The surface this binder covers is a patchwork of strands, loops and helices on a ribosomal-protein-alanine acetyltransferase from Desulfovibrionaceae, with charged, aromatic and aliphatic side chains close together. Every structure and binding effect described here is a computed prediction, not a measurement.

The target sequence is: MQPDATSPASGAQTAGRAAPDEPLQQTGGPQSAAPEHLGASDAEALAALEGACFPDAWDASAFAAALARPHVRAYGIRDGDTLAAYGVFHFLGDEFEVINIAVAPARRGQRLGSRLFVHVLQQADKAGMLQGHLEVRAGNEPAKRLYLRHGFAVVGVRKRYYPDTGEDALVMRRTAGQGASANNNPISGTR

The starting binder, a helical minibinder of 86 residues, is: MELEELLELLETLAKAFNGEKAEELEKAIEKVKDKETKEALEELQEVLEKYKKEVMKNKKNPRARKMLISVIRMLDKEIEEKIKEE

Predicted starting complex, target first:
């Protein structure tokens, strides 16, 4: 039995979530669709996918306004003229934060969220981001495993952070120059 | 440098996501944009803490809440650094 990727199959946990529900699969993902930086001109495509994923969706004008600022970055994986996945991030000073990652329901199980996240980590490293931050639902095990694999560690808990469920959020942090193994325990940030 | 950019970002995001701004917040931002005195920075710090609490109560748009809180946290860091330079 492989310790990862053997598949929770749960579906549409997308609102306020930082990563896809779907397990990494051993067989193909999208082979031709590379993640790309999206701009204000992509606001309608972003709003469309957001609306398919969330009941309290941003509209296109909100996306366009936010993306007019260089600190708000969106990345996506296209499927023709539509988006199969997108993510919104803040790049602020030497820190970045994951605001949201979502995958179209019909495209889940293809590692698109993971590919998007890995791409953004590479962009953050190239941009000199020394720290990354995120919140994740305490019960979102696939997302937690993804973040742990990529150097994030749990540094705190925000009680009842998600008003729809009353669920706690785990606060996770990644420090570039130290890596995940250098932060021995998820709860300790000191040495 | 980064402080003014963060202030403009906060104004942009607040307008884009709910259109409501605290009048007190706008006045505190204007004072800092006019002149970065220690008094203006400390006043902005207090007003940002009040605004952060108001934003945390937003039940309808958790993504906008998160973006606003992220910017406020960066502003707090920049303000503390500026106050140390005074």
């Amino acid at each position: 039995m492989q310790p990862d990727a053997t598949s929770p199959a749960s579906g549409a946990q997308t609102a306020g979530r930082a990563a896809p529900d779907e397990p990494l699969q051993q067989t193909g993902g999208p082979q031709s669709a590379a993640p790309e930086h999206l701009g204000a001109s992509d606001a309608e495509a972003l709003a469309a996918l957001e609306g398919a994923c969330f009941p309290d969706a941003w509209d296109a004008s909100a996306f366009a306004a936010a993306l007019a600022r260089p600190h708000v970055r969106a990345y996506g994986i296209r499927d023709g003229d539509t988006l199969a996945a997108y993510g919104v991030f803040h790049f602020l000073g030497d820190e970045f934060e994951v605001i949201n990652i979502a995958v179209a329901p019909a495209r889940r199980g293809q590692r698109l969220g993971s590919r998007l996240f890995v791409h953004v980590l590479q962009q953050a490293d190239k941009a000199g981001m020394l720290q990354g931050h995120l919140e994740v639902r305490a019960g979102n095990e696939p997302a937690k495993r993804l973040y742990l694999r990529h150097g994030f560690a749990v540094v705190g808990v925000r009680k009842r952070y998600y008003p729809d469920t009353g669920e706690d959020a785990l606060v996770m942090r990644r420090t570039a120059g130290q890596g995940a193994s250098a932060n021995n325990n998820p709860i300790s940030g000191t040495r | 440098m980064e402080l003014e950019e963060l202030l403009e970002l906060l104004e942009t995001l607040a307008k884009a996501f709910n259109g409501e701004k605290a009048e007190e917040l706008e006045k505190a931002i204007e004072k800092v944009k006019d002149k970065e005195t220690k008094e203006a920075l400390e006043e902005l710090q207090e007003v940002l803490e009040k605004y952060k609490k108001e934003v945390m109560k937003n039940k309808k748009n958790p993504r906008a809440r998160k973006m606003l809180i992220s910017v406020i946290r960066m502003l707090d860091k920049e303000i503390e650094e500026k106050i140390k330079e005074e």

Each candidate changes the binder and is compared with the baseline, the best design up to that point.

True or false: changing Glu5 to Arg would outperform the baseline? False, it is predicted to underperform. Glu5, in the first helix, only grazes target His71, and the variant has no reliable docked position. So marginal a contact does not explain the loss.

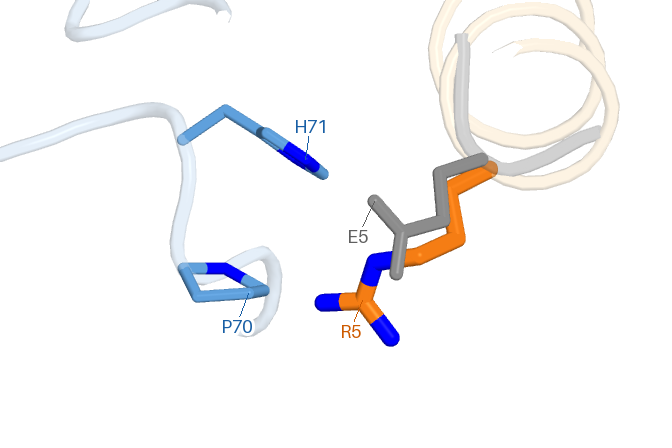
Glu5 to Arg is shown near target Pro70 and His71, with the old side chain gray, the new one orange and target residues blue. Dashes in these pictures mark polar contacts in a single prediction; the text counts only contacts that most of the models share.

Is Thr12 to Asp, together with Ala16 to Gln, favourable for binding? Yes, the pair is predicted to be favourable. In the first helix, Thr12 rests against target Arg69, while Ala16 skims target Ala62 and Ala65. Now Asp12 forms a salt bridge with Arg69 and Gln16 hydrogen-bonds to it. Polar partners plausibly suit this positive group, though neither change can take sole credit. Both enter the baseline.

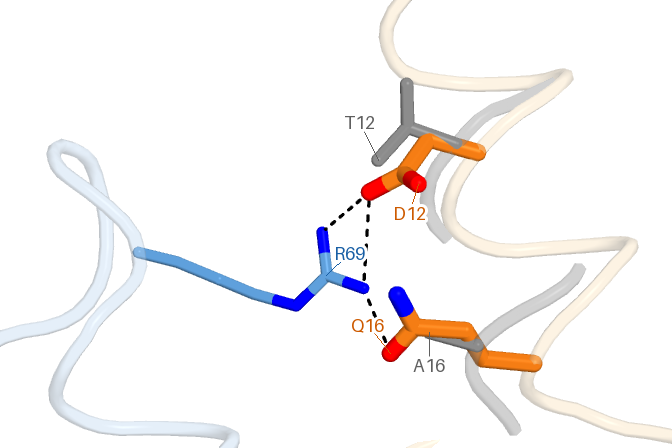
Thr12 to Asp and Ala16 to Gln are shown with target Arg69.

What is expected of Met56 to Leu with Arg73 to Val? Binding is likely to be greatly impaired, and no dependable complex emerges. Met56, in the third helix, lies against target Tyr161. Arg73, in the fourth, bridges to target Glu95 and Glu97 and leans on His133. Valine has neither that reach nor that charge, a plausible cause, although Leu56 may contribute.

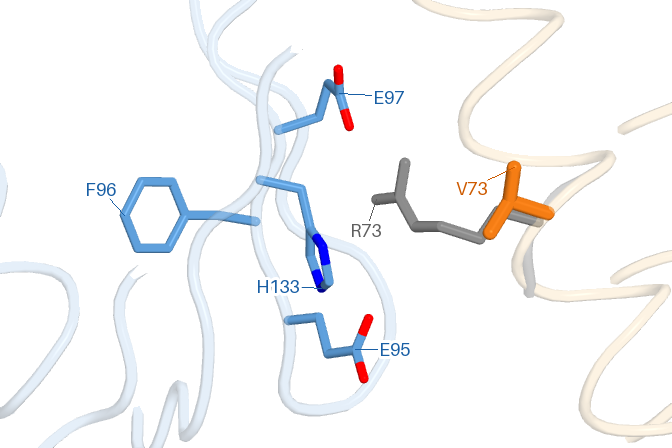
Arg73 to Val is shown with target Glu95, Phe96, Glu97 and His133.

Suppose Glu81 were changed to Lys: what would happen to binding? Probably little change at all. Neither side chain at this fourth-helix position keeps a steady hold on the target, so reversing the charge seems to matter little. Binder Glu5 gains a hydrogen bond to target His71, but the baseline stays.

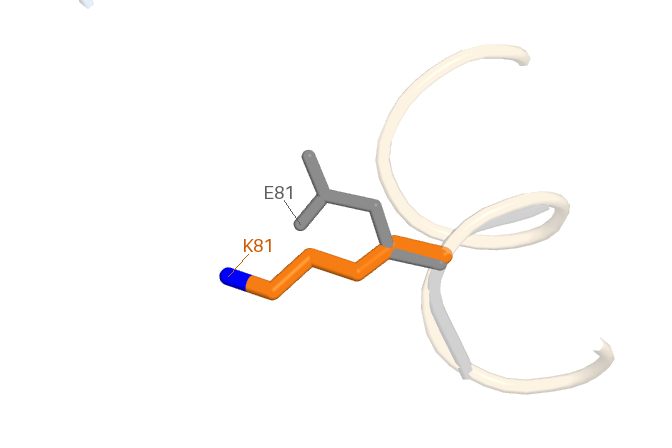
Glu81 to Lys is shown with no target residue close enough to draw.

Would ordering Asn61 to Asp give a better binder? Yes, by prediction it would. Asn61, in the loop before the fourth helix, hydrogen-bonds to target Trp58. Aspartate keeps that bond and also packs against the ring, and a carboxylate may be the stronger acceptor for the indole NH. Elsewhere, binder Arg73 gains a hydrogen bond to target His133. Asp61 is carried forward.

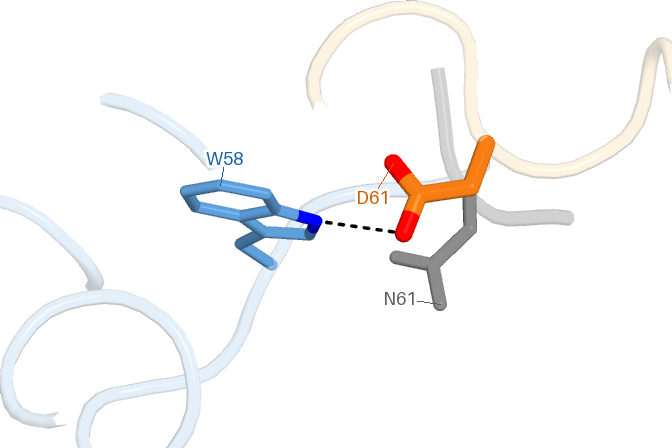
Asn61 to Asp is shown with target Trp58.

True or false: Asp61 to Val with Ala64 to Ile would beat the baseline? False, the model has it falling behind. Ile64, in the fourth helix, settles against target Trp58, which alanine only brushes. Val61, however, cannot accept a side-chain hydrogen bond and loses steady contact. The added hydrophobic packing apparently does not replace the polar link.

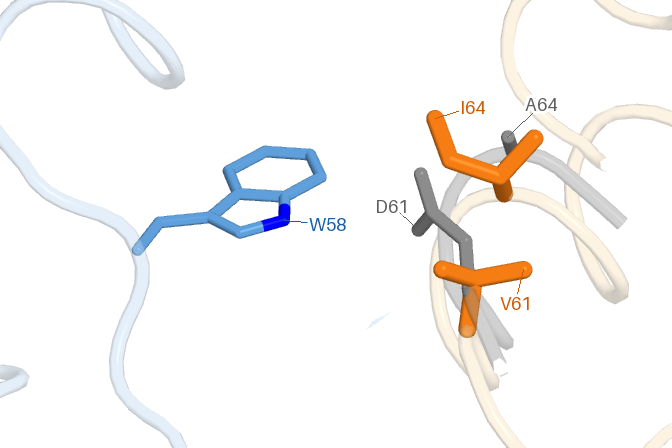
Asp61 to Val and Ala64 to Ile are shown with target Trp58.

Could you say whether Arg63 to Met is favourable? It is predicted to be neutral. Arg63, in the fourth helix, forms a salt bridge with target Glu50 and lies against Trp58 and Ile99. Methionine gives up the bridge but packs against target Trp58, Phe63, Ile99 and Asn100. A long, flexible side chain seems to serve with or without charge. Arg63 stays.

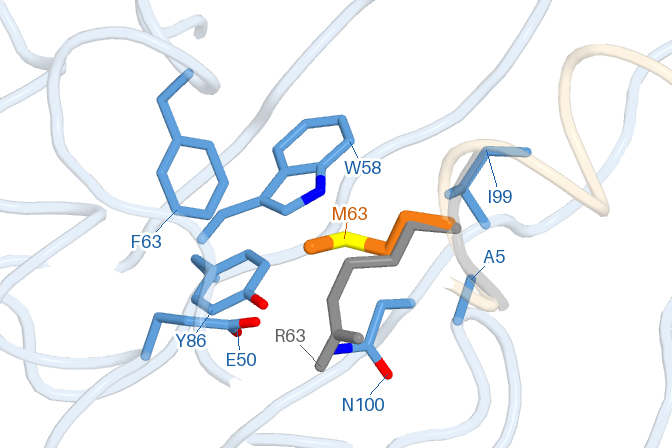
Arg63 to Met is shown with target residues including Glu50, Trp58, Phe63, Ile99 and Asn100.

What binding outcome is expected from Ser70 to Thr? It is likely to be severely impaired. Ser70, midway along the fourth helix, hydrogen-bonds to target His90 and sits against Glu97. Threonine bonds to Glu97 instead, and binder Met1 and Glu5 lose contacts with target Gly93 and His71. So large a cost for one methyl group suggests a tight site.

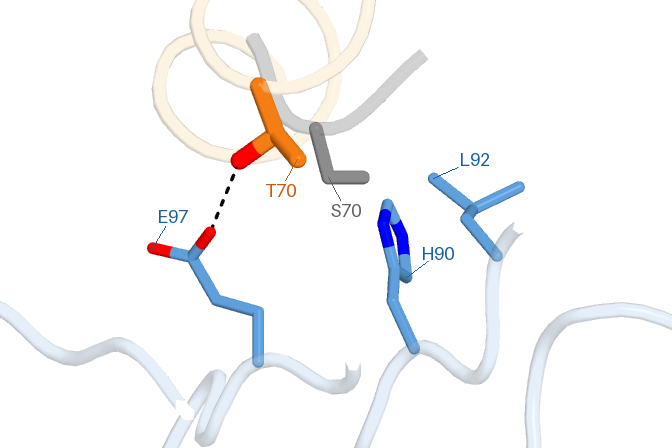
Ser70 to Thr is shown with target His90, Leu92 and Glu97.

If Met56 were changed to His, what would happen to binding? It would likely improve. Methionine packs against target Arg158 and Tyr161. Histidine keeps both contacts and adds a hydrogen bond to Tyr161, so a ring that can both pack and bond may be the advantage. His56 joins the baseline.

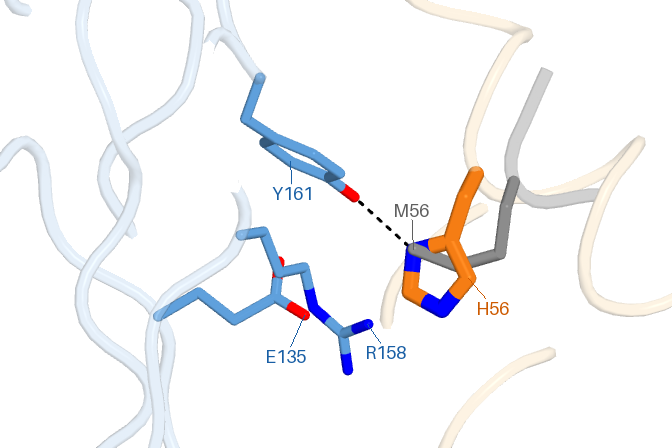
Met56 to His is shown with target Glu135, Arg158 and Tyr161.

Would ordering Pro62 to Tyr with Met74 to Phe give a better binder? No, the prediction is a worse one. Pro62, at the start of the fourth helix, has no steady target contact, whereas tyrosine hydrogen-bonds to target Asn100. Met74 packs against target Leu92 and Glu95; phenylalanine keeps Leu92 but trades Glu95 for Gly93. The rigid ring may fit less well, or proline may help the helix begin, but the pair cannot separate these ideas.

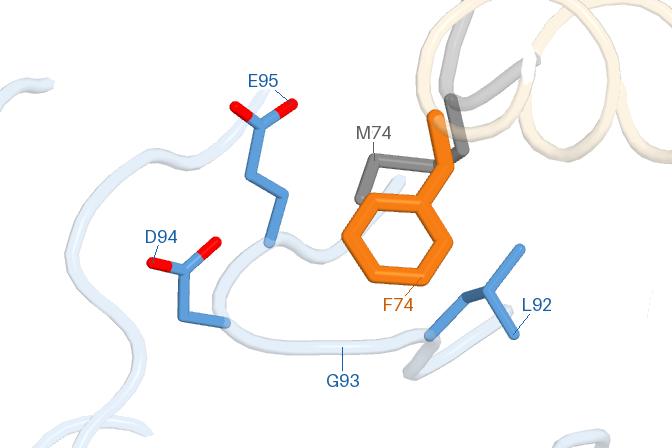
Met74 to Phe is shown with target Leu92, Gly93, Asp94 and Glu95.

True or false: Pro62 to Lys with Arg73 to Tyr would outperform the baseline? False, it is predicted to do far worse, with no trustworthy binding arrangement. Pro62 has no lasting contact to lose, but tyrosine cannot reproduce Arg73's salt bridges to target Glu95 and Glu97. This again points to the arginine, although replacing proline may add to the damage.

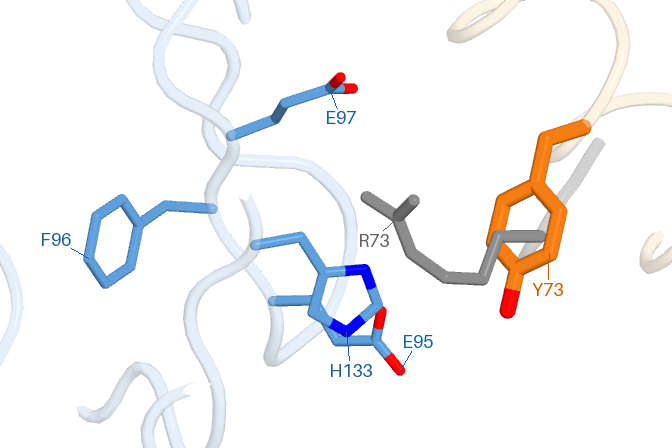
Arg73 to Tyr is shown with target Glu95, Phe96, Glu97 and His133.

Is Lys60 to Val with Ser70 to Glu a favourable pair? No, it is predicted to be strongly unfavourable, and the model cannot place the binder with confidence. Lys60, in a loop, has no steady target partner. Glu70 would put a larger, negative side chain beside target Glu97, where serine bonds to His90. Crowding and repulsion are plausible, though Val60 is not tested alone.

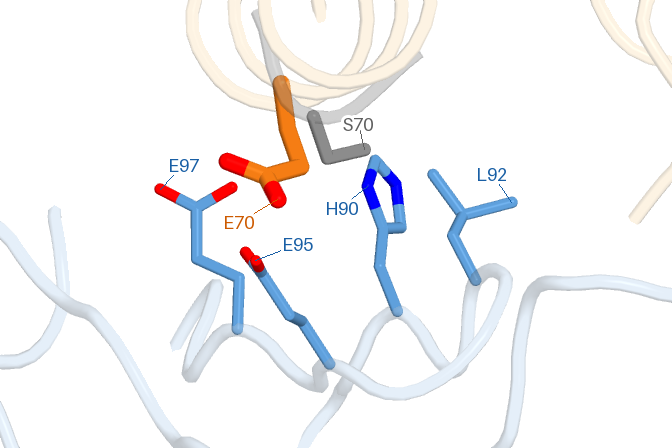
Ser70 to Glu is shown with target His90, Leu92, Glu95 and Glu97.

What is the expected outcome of Leu7 to Ala with Val71 to Leu? Binding is likely improved. Position 7, in the first helix, makes no steady target contact either way. In the fourth helix, binder Val71 touches target Leu92, while the longer Leu71 reaches target His71. The binder shifts: its Leu9 meets target Leu92 and its Met67 meets target Val72, as its Met1 and Glu5 leave His71. Better seating may explain the gain, and both changes are kept.

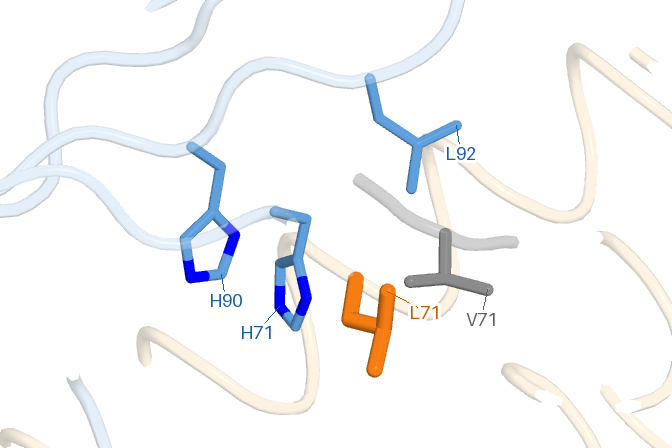
Val71 to Leu is shown with target His71, His90 and Leu92.

Suppose Leu9 to Ile and Glu78 to Gln were introduced: how would binding respond? It would probably stay much the same. Ile9, in the first helix, packs against target Leu92 as leucine does. Gln78, in the fourth, removes a negative charge near target Asp94 but loses glutamate's contact with Leu92 and only grazes Gly93. These effects may cancel, and the baseline is unchanged.

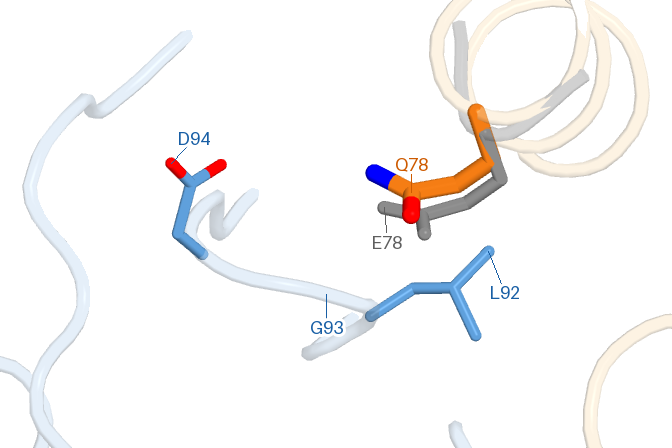
Glu78 to Gln is shown with target Leu92, Gly93 and Asp94.

Would ordering Arg73 to Tyr with Lys77 to Leu give a better binder? No, a worse one is predicted. In the fourth helix, Arg73 bridges to target Glu95 and Glu97, and Lys77 to Asp94 and Glu95. Tyr73 merely brushes Glu95 and His133, and Leu77 hardly reaches Glu95. Leaving this acidic patch without its positive partners probably outweighs removing the charge near target Arg173.

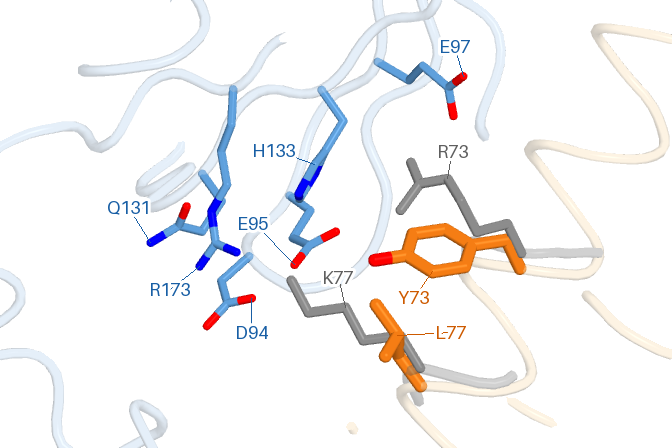
Arg73 to Tyr and Lys77 to Leu are shown with target residues including Asp94, Glu95, Glu97 and His133.

True or false: His56 to Glu with Glu81 to Arg would outperform the baseline? False, the two are predicted to be about level. Glu56 loses histidine's packing and backbone hydrogen bond with target Tyr161. Glu81 now lies near target Asp94, and arginine turns that like-charge pairing into a salt bridge. The gain may offset the loss, and neither change is kept.

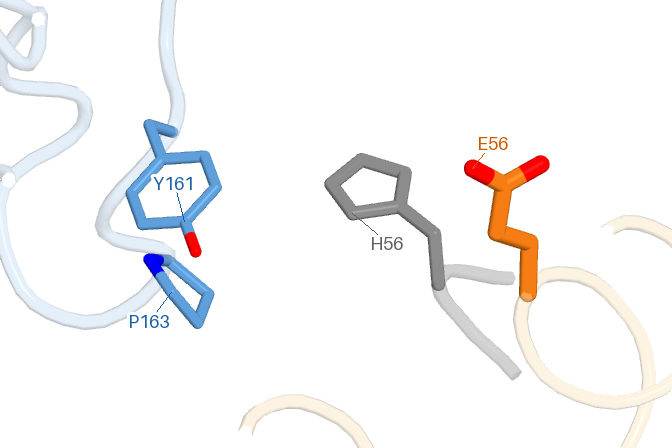
His56 to Glu is shown with target Tyr161 and Pro163.

The best design carries Leu7 to Ala, Thr12 to Asp, Ala16 to Gln, Met56 to His, Asn61 to Asp and Val71 to Leu. It has a confidently modelled interface and is predicted to bind far better than the start.

Its sequence is: MELEELAELLEDLAKQFNGEKAEELEKAIEKVKDKETKEALEELQEVLEKYKKEVHKNKKDPRARKMLISLIRMLDKEIEEKIKEE

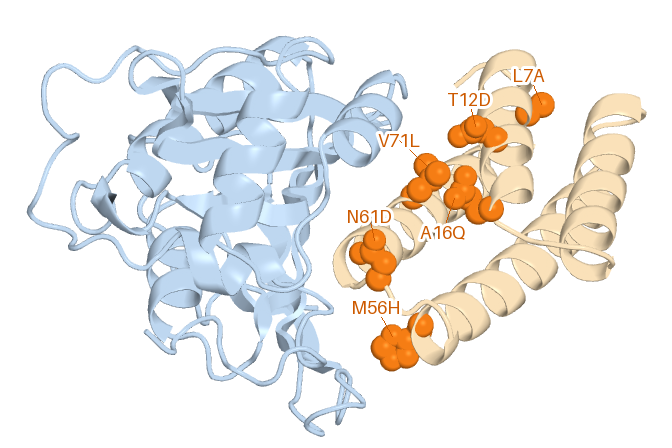
The final complex is shown with the target pale blue, the binder pale orange and side chains that differ from the start as orange spheres.

The predictions favor an interface carried by the binder's fourth helix. Its Arg73 and Lys77 supply positive charge to target Asp94, Glu95 and Glu97, and a small Ser70 bonds to target His90 and Glu97. Binder Met67, Leu71 and Met74 provide hydrophobic packing, while position 63 accepts either arginine or methionine beside target Trp58.

Around that core, the predictions favor binder Asp61 as an acceptor for target Trp58, Asp12 facing target Arg69 (introduced with Gln16), and His56 against target Tyr161. They argue against enlarging binder Ser70 and, from paired changes only, against removing the charge at 73 or making 61 hydrophobic.